The target is a thiamine-binding protein domain-containing protein from Bifidobacterium, possibly represented here by a single domain. Its binding site consists mostly of loops: a proline-rich, acidic stretch near the N terminus, a small central patch, and a segment leading into the C-terminal helix.

Target sequence: MNESKQINRNAVRQEVPTDPETGKPYINTVAAVAIAPSGVGAELSEYVSQAVAVIRDSGLPNETNAMFTNIEGDLDDVLRVVRDATMKLAEQGYRTGVTLKLDIRPGFSGQLTEKSKLVDELLAE

The binder is a 115-residue nanobody, starting from this sequence: QLQLVESGGGLVQAGGSMRLSCAASRNTIRILIGWHRQAPGKQRELVAKIIGRYVYYADSVKGRFTISRDNTKNTVYLQMNSLKVEDTAVYYCAASEYSGEWEYWGQGTQVTVSS

In silico complex, binder last:
């Protein structure tokens, strides 16, 4: 051991809210997800839209762009929605590819929508 | 962009109760809202915060204060029970939308607890 000193960190720790009935913590999560089957050819968009529909019906804030569908919510809820969207294709027997990126920011909120709206407002001025 | 207005403060005897209100200019159900307080000569401290149904309380107020929301009125409440002289402070409502920082603040409401 070349040093016995404390680990120096600049991390900002946030107080994490919890559900008063269950004690479950709220972990704000933004996900970018792409879900697509393999080997379906020209009907790719039809199957992708089935998975996206699950996300849109979830009640979580979401936004779909050319490459990804973005989702925001508590980590457990986000992962459940990704699972459900994946299952929509997998239960039909399709080989299914999922690309998922998570940005987990305890103590934050509104990350999906407010940054985009702020940029739009600044550009419209 | 988000306006917050506190109300409900005033003078109360120790052991008493008081409810503060934080009215927002738009829906805040997915926005982190917090009550902070600052006593004379002291640093501002977080008292309680809420997002959706999830809540956090500072140890000094746990069991005595309750944060809640009324989504139809865009209003967050702080119910303060069993008040103590050390609860005397200006209470501020704040909201956090970016980077975990409190970006929007109300102007504050004075709470004075007399013995």
């Amino acid at each position: 051991m070349n040093e016995s000193k404390q680990i120096n960190r600049n991390a900002v720790r946030q107080e994490v809210p919890t559900d008063p009935e269950t004690g479950k913590p709220y972990i704000n999560t933004v996900a970018a997800v792409a879900i697509a089957p393999s080997g379906v050819g020209a009907e790719l968009s039809e199957y992708v839209s089935q998975a996206v529909a699950v996300i849109r019906d979830s009640g979580l804030p979401n936004e779909t762009n050319a490459m990804f569908t973005n989702i925001e919510g508590d980590l457990d809820d986000v992962l459940r929605v990704v699972r459900d969207a994946t299952m929509k294709l997998a239960e039909q027997g399709y080989r299914t590819g999922v690309t998922l990126k998570l940005d987990i920011r305890p103590g934050f909120s509104g990350q999906l929508t407010e940054k985009s709206k702020l940029v739009d407002e600044l550009l419209a001025e | 962009q988000l306006q917050l207005v506190e109300s409900g403060g005033g003078l109360v005897q120790a052991g008493g109760s008081m409810r503060l209100s934080c009215a927002a200019s738009r829906n805040t159900i997915r926005i982190l809202i917090g009550w902070h307080r600052q006593a004379p000569g002291k640093q501002r401290e977080l008292v309680a915060k809420i997002i959706g149904r999830y809540v956090y309380y500072a140890d000094s107020v746990k069991g005595r204060f309750t944060i809640s929301r009324d989504n139809t009125k865009n209003t967050v409440y702080l119910q303060m029970n069993s008040l103590k002289v050390e609860d005397t402070a200006v209470y501020y409502c704040a909201a956090s939308e970016y980077s975990g920082e409190w970006e929007y603040w109300g102007q504050g409401t004075q709470v004075t607890v007399s013995s």

All structures and binding effects described here are computed predictions rather than measurements. Numbering is sequential along each chain and follows no antibody scheme. Every substitution is in the binder, and each mutant is compared with the working design, meaning the best so far, initially the starting sequence.

## Mutant 1: positions 53, 55 and 98

The predicted outcome of p.Arg53Phe, p.Val55Leu and p.Tyr98Trp is a loss of target engagement. In the working design, CDR2's Arg53 forms salt bridges with target Asp19 and Glu21, Val55 rests against target Pro20, and CDR3's Tyr98 meets target Lys115. The mutant cannot be placed reliably. Phenylalanine's lack of charge is a plausible cause, although the substitutions are not separated.

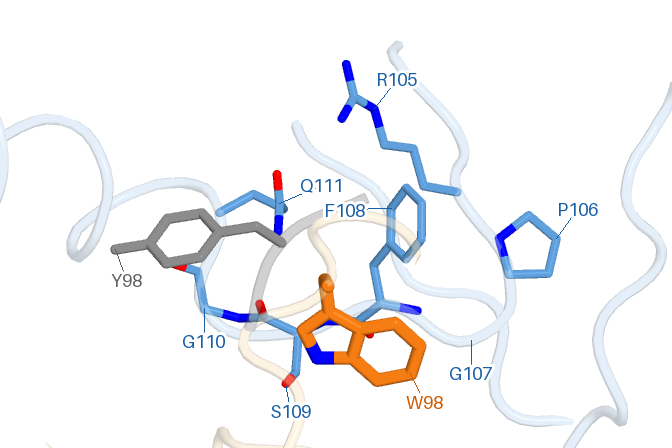
The p.Tyr98Trp site, with the old side chain gray, the new one orange, and target residues including Phe108, Ser109 and Gln111 blue. In every panel, a dashed line is a polar contact in that particular model; the text follows the consensus of the predictions, so the two can differ.

## Mutant 2: positions 49, 53 and 54

If the binder undergoes p.Lys49Arg, p.Arg53Ser and p.Tyr54Glu, its complex is expected to form far less readily. In CDR2, Lys49 normally hydrogen-bonds to the backbone of target Glu15, while Tyr54 nestles among target Pro17, Thr18, Asp19, Pro25 and Tyr26. No dependable structure emerges, but losing a ring and Arg53's charge while adding a carboxylate probably suits this acidic loop poorly.

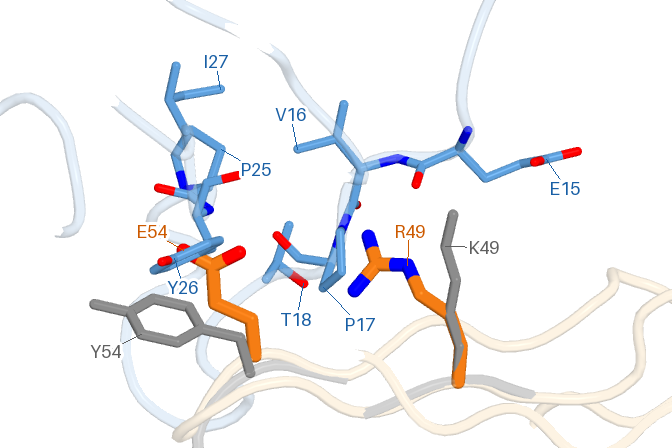
Substitutions p.Tyr54Glu and p.Lys49Arg, overlaid on the earlier pose beside target Glu15, Pro17 and Tyr26.

## Mutant 3: position 54

With p.Tyr54Leu alone, predicted binding appears greatly diminished. Leucine's contacts are uncertain, but it is hydrophobic, so that property seems insufficient here. A broad, flat ring likely fits against target Pro17, Pro25 and Tyr26 in a way that a branched chain cannot.

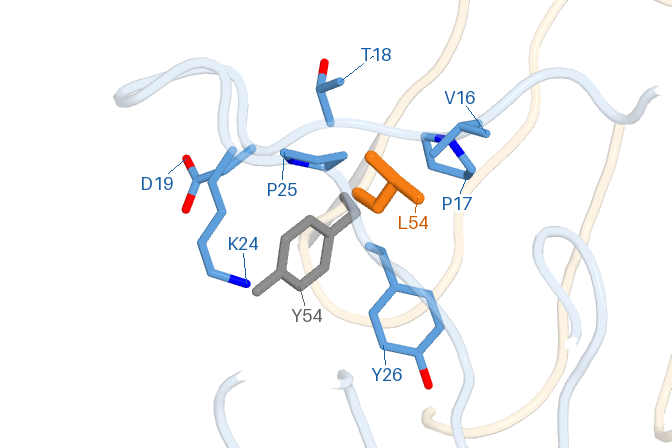
Substitution p.Tyr54Leu, overlaid on the earlier pose among target Pro17, Pro25 and Tyr26.

## Mutant 4: position 98

Against the working design, p.Tyr98Gly is predicted to be about equivalent. The tyrosine's contact with target Lys115 disappears, while glycine's backbone hydrogen-bonds to target Gln111 and the backbone of Ser109. These bonds may compensate for the missing ring. A tie is not carried forward, so Tyr98 stays.

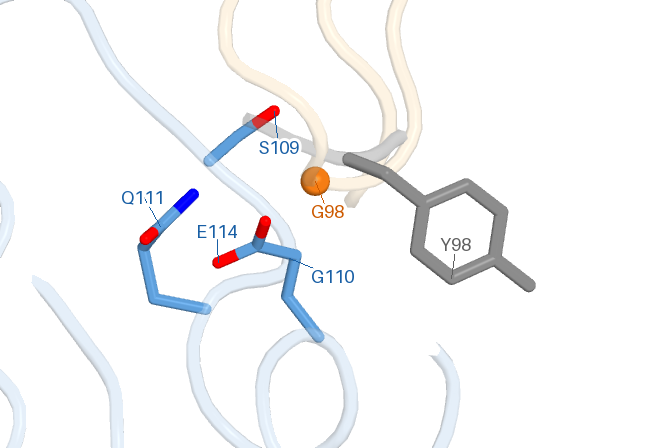
Substitution p.Tyr98Gly beside target Ser109, Gly110, Gln111 and Glu114.

## Mutant 5: positions 54, 55 and 99

As far as modelled binding goes, combining p.Tyr54Phe, p.Val55Tyr and p.Ser99Arg is strongly detrimental. Originally, Val55 shares a backbone hydrogen bond with target Thr18, and CDR3's Ser99 only grazes target Phe108 and Gln111. Losing the hydroxyl at 54 or adding bulk at 55 or 99 could each matter. With no trustworthy mutant structure, the cause remains open.

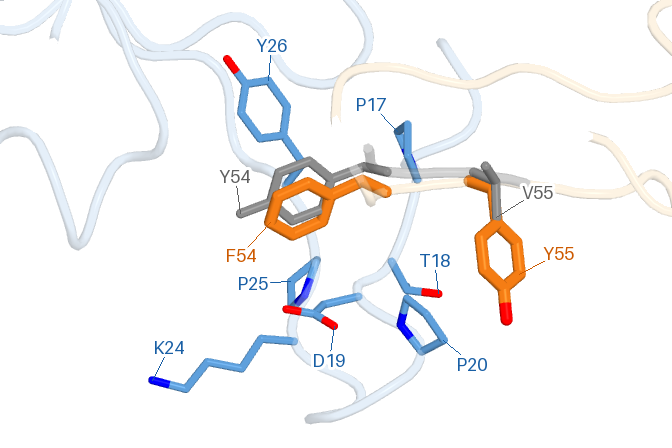
Substitutions p.Tyr54Phe and p.Val55Tyr near target Pro17, Thr18, Pro20 and Tyr26.

## Mutant 6: position 97

The computed outcome of p.Glu97Thr is essentially no change in engagement. This CDR3 glutamate brushes target Ser109 and Gln111, and threonine makes similarly faint contact with target Ser109 and Gly110. Neither side chain seems to contribute much, and Glu97 remains.

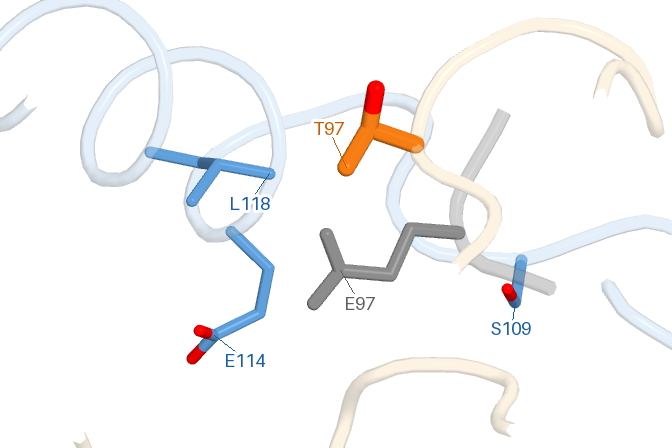
Substitution p.Glu97Thr with target Ser109, Glu114 and Leu118.

## Mutant 7: positions 32, 53 and 56

If the binder takes on p.Leu32Val, p.Arg53Asn and p.Tyr56Ser, the complex is predicted to form less readily. Beforehand, the backbone of CDR1's Leu32 hydrogen-bonds to target Ser109, and CDR2's Tyr56 lies against target Glu15 and Pro17. The new arrangement is unresolved. Every replacement is smaller, so reduced packing may accompany the loss of Arg53's salt bridges.

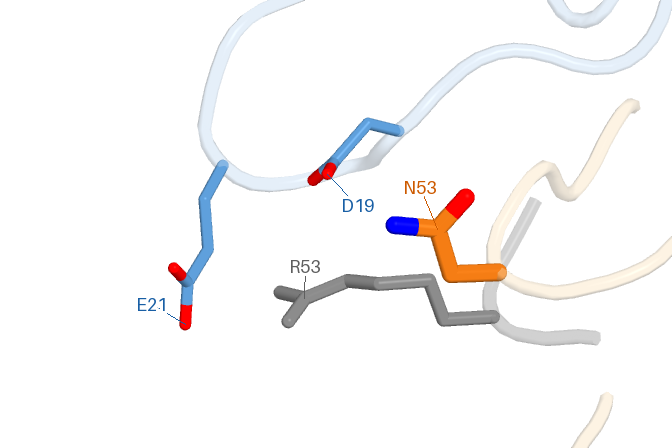
Substitution p.Arg53Asn, overlaid on the earlier pose beside target Asp19 and Glu21.

## Mutant 8: positions 96, 97 and 98

Compared with the working design, a binder with p.Ser96Gly, p.Glu97Leu and p.Tyr98Pro has about the same predicted binding. Pro98 sits against target Gly110, Gln111 and Glu114, with a backbone hydrogen bond to Gln111. However, position 96 loses its bond to target Ser109, which Gly96 and Leu97 merely skim, and Arg53 loses its bridge to target Glu21. Gains and losses may cancel.

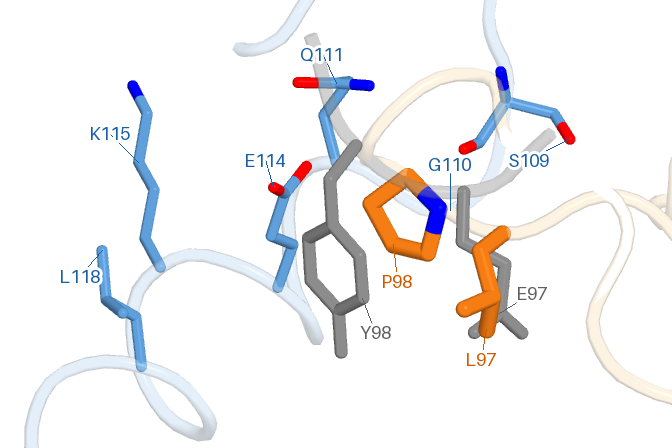
Substitutions p.Tyr98Pro and p.Glu97Leu near target Ser109, Gly110, Gln111 and Glu114.

## Mutant 9: position 53

In the presence of p.Arg53Asn alone, modelled binding appears diminished. This isolates one substitution from mutant 7 and shows that it suffices for a predicted loss. The mutant's placement is uncertain, but short, neutral asparagine cannot form arginine's salt bridges with target Asp19 and Glu21, suggesting that charge and reach matter.

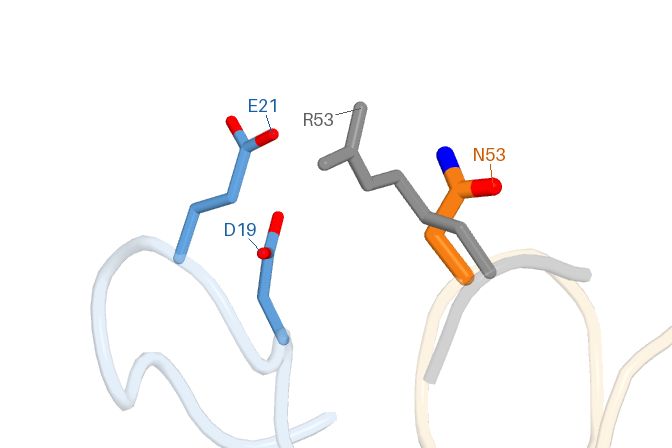
The lone p.Arg53Asn substitution, overlaid on the earlier pose with target Asp19 and Glu21.

## Mutant 10: positions 51, 55 and 101

For predicted binding, p.Ile51Met, p.Val55His and p.Glu101Ala together are highly detrimental. CDR2's Ile51 ordinarily leans on target Tyr26 and Val55 on target Pro20, while CDR3's Glu101 scarcely reaches target Phe108. Replacing compact, branched side chains may disturb CDR2's fit, but no reliable model of the complex is available to support that reading.

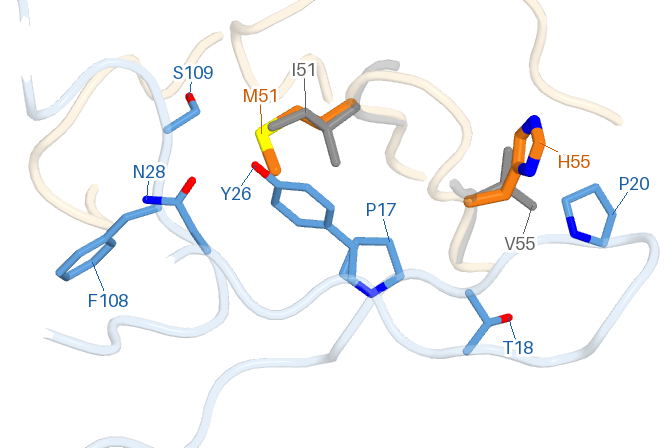
Substitutions p.Val55His and p.Ile51Met, overlaid on the earlier pose near target Thr18, Pro20 and Tyr26.

## Mutant 11: positions 32, 54 and 98

The expected result of p.Leu32Thr, p.Tyr54Leu and p.Tyr98Thr is a large loss of engagement. What becomes of Leu32's bond to target Ser109 and Tyr98's contact with target Lys115 is unclear. Leucine at 54 caused a large predicted loss by itself in mutant 3, so removing that ring could explain this result too.

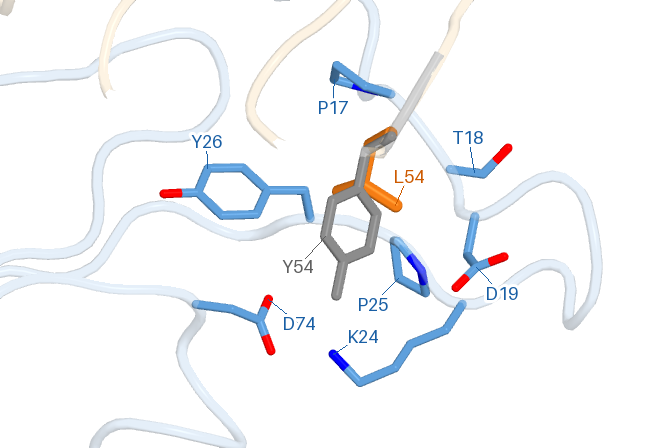
Substitution p.Tyr54Leu, overlaid on the earlier pose with target Pro17, Pro25, Tyr26 and Asp74.

## Mutant 12: positions 51, 54 and 55

If the binder carries p.Ile51Leu, p.Tyr54His and p.Val55Ile, its complex is predicted to form much less readily. The original residues together cover target Pro17, Pro20, Tyr26 and their neighbours, while the new ones cannot be positioned with confidence. Histidine's smaller, more polar ring is a reasonable suspect, though even conservative changes in the aliphatic residues could contribute.

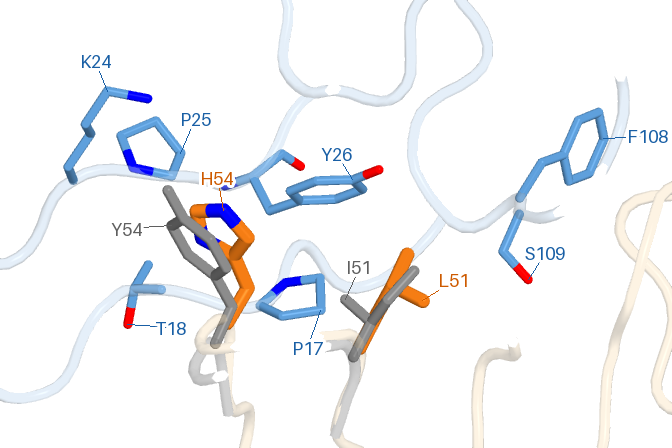
Substitutions p.Tyr54His and p.Ile51Leu, overlaid on the earlier pose near target Pro17, Tyr26 and Phe108.

## Mutant 13: position 99

With p.Ser99Thr, computed binding appears essentially unaffected. Threonine keeps serine's glancing contacts with target Phe108 and Gln111 and just reaches target Glu114. Its extra methyl group probably lies too near the interface's edge to matter.

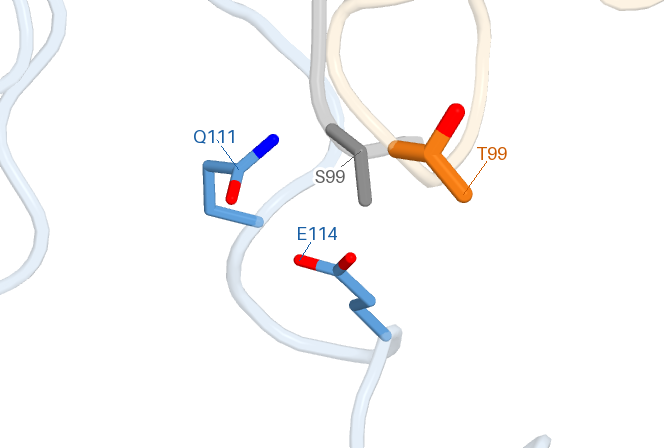
Substitution p.Ser99Thr beside target Gln111 and Glu114.

## Mutant 14: positions 30, 32 and 56

Set against the working design, p.Arg30Ser, p.Leu32Ile and p.Tyr56Arg give roughly equivalent predicted binding. Ile32 adds packing against target Phe108 and Ser109, Arg56 trades contact with target Pro17 for a salt bridge to Glu15, and Tyr98 gains a backbone bond to target Gln111. Conversely, position 30 loses its hydrogen bond to target Gly59, and Arg53 its bridge to target Glu21. The tie may conceal opposing effects, and the starting sequence remains the working design.

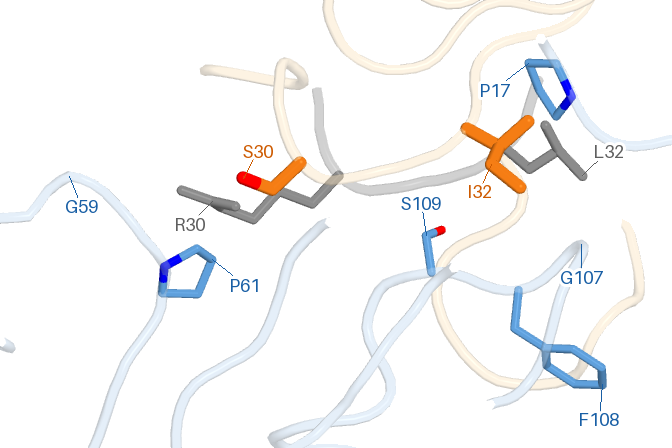
Substitutions p.Arg30Ser and p.Leu32Ile with target Gly59, Pro61, Phe108 and Ser109.

## Mutant 15: position 49

Where binding is concerned, p.Lys49Tyr is predicted to be detrimental. Lysine lies along target Pro17 and donates a hydrogen bond to the backbone of target Glu15. Tyrosine's placement is unsettled, but its rigid ring probably cannot reproduce both interactions.

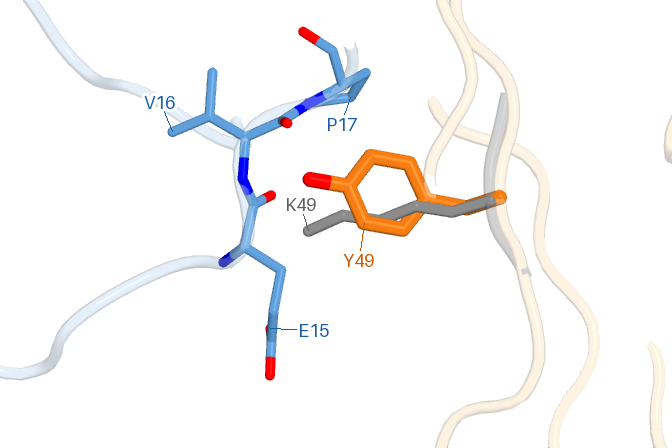
Substitution p.Lys49Tyr, overlaid on the earlier pose beside target Glu15, Val16 and Pro17.

## Mutant 16: position 51

The modelled outcome of p.Ile51Trp is a loss of engagement. Isoleucine fits against target Tyr26, and the much larger indole may crowd that space. This remains an inference because the mutant yields no well-defined complex.

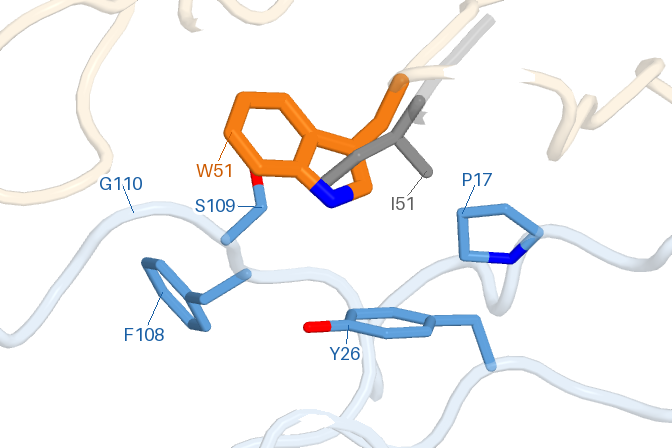
Substitution p.Ile51Trp among target Pro17, Tyr26, Phe108 and Ser109.

## Mutant 17: position 30

If the binder undergoes p.Arg30His, its complex is expected to form more readily. In CDR1, histidine retains arginine's contact with target Pro61 but lacks its hydrogen bond to the backbone of target Gly59. These contacts do not explain the gain. His30 is carried forward into the new working design.

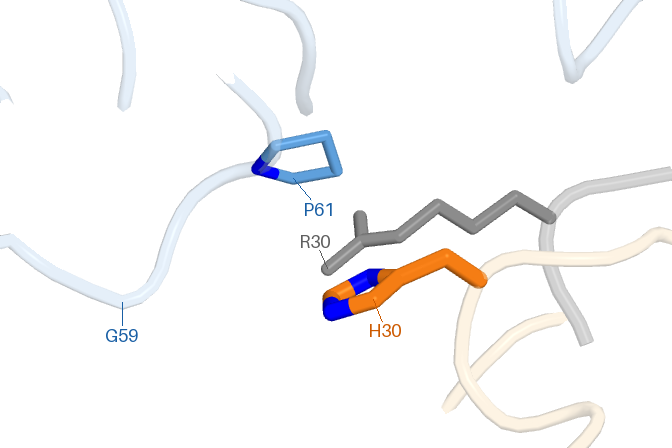
Substitution p.Arg30His beside target Gly59 and Pro61.

## Mutant 18: position 51

In the presence of p.Ile51Ser, predicted binding appears sharply diminished. In the His30 working design, Ile51 contacts both target Pro17 and Tyr26. The mutant's geometry is uncertain, but small, polar serine would likely leave those rings poorly covered. Taken with the tryptophan result, this suggests a need for a medium-sized hydrophobic side chain, and Ile51 stays.

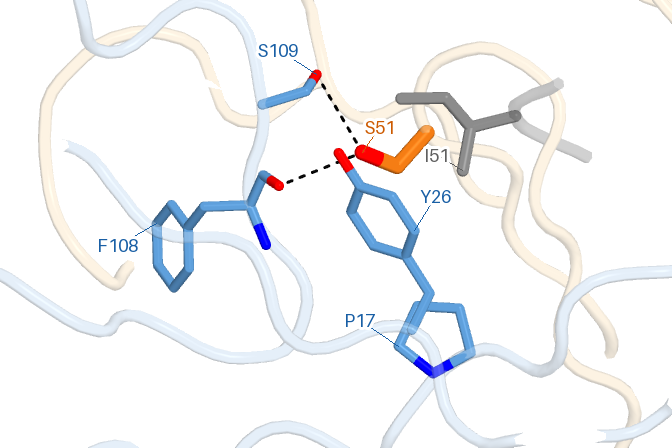
Substitution p.Ile51Ser among target Pro17, Tyr26, Phe108 and Ser109.

## Mutant 19: positions 29, 96 and 98

Relative to the working design, p.Ile29Glu, p.Ser96Met and p.Tyr98Gly give far better predicted binding, and all are kept. Met96 preserves the backbone bond to target Ser109 and adds packing against target Phe108. Gly98 exchanges tyrosine's contact, by now with target Lys117, for a backbone-to-backbone hydrogen bond with target Gly110. Binder Leu32 also settles against target Phe108, and binder Glu97 against target Gly110. Neither residue at CDR1 position 29 makes persistent contact.

Methionine may help bury the target's phenylalanine while glycine lets CDR3 approach closely. No substitution can take sole credit, however, and p.Tyr98Gly alone was neutral in the starting design.

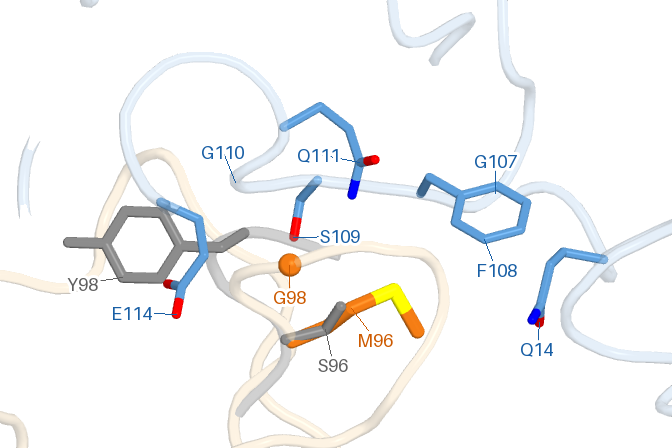
Substitutions p.Tyr98Gly and p.Ser96Met near target Phe108, Ser109, Gly110 and Gln111.

## The resulting design and the target's preferences

The best design overall carries p.Ile29Glu, p.Arg30His, p.Ser96Met and p.Tyr98Gly, and is predicted to bind far better than the start. Its interface is modelled with moderate confidence, and here His30 does hydrogen-bond to the backbone of target Gly59.

Final sequence: QLQLVESGGGLVQAGGSMRLSCAASRNTEHILIGWHRQAPGKQRELVAKIIGRYVYYADSVKGRFTISRDNTKNTVYLQMNSLKVEDTAVYYCAAMEGSGEWEYWGQGTQVTVSS

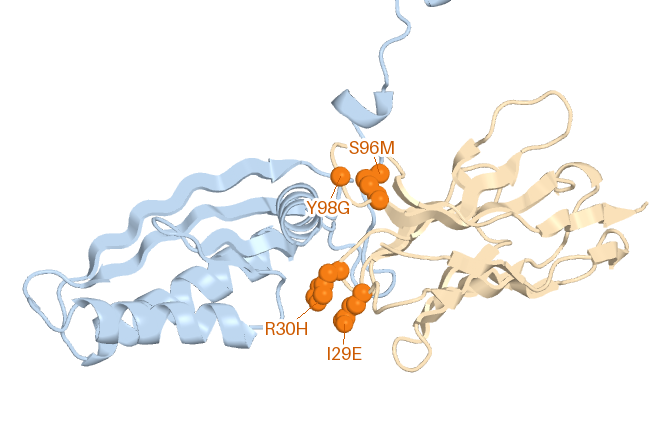
The whole final complex, with the target pale blue, the binder pale orange, and side chains that differ from the start as orange spheres.

The predictions favor a CDR2 closely matched to the target's N-terminal loop. That means tyrosine at 54 against the prolines and Tyr26, a medium-sized hydrophobic residue like isoleucine at 51, lysine at 49 to reach the Glu15 backbone, and arginine at 53 to pair with Asp19. Binder Val55 and Tyr56 extend this surface, though neither is tested alone.

Elsewhere, they favor histidine at 30 against target Pro61 and, as a set with Glu29, methionine at 96 joining Leu32 against target Phe108 and glycine at 98 bonding to target Gly110. Binder positions 97 and 99 appear to tolerate threonine. The changes to avoid are removing the ring at 54, neutralizing 53, placing tyrosine at 49, and making 51 either very bulky or small and polar.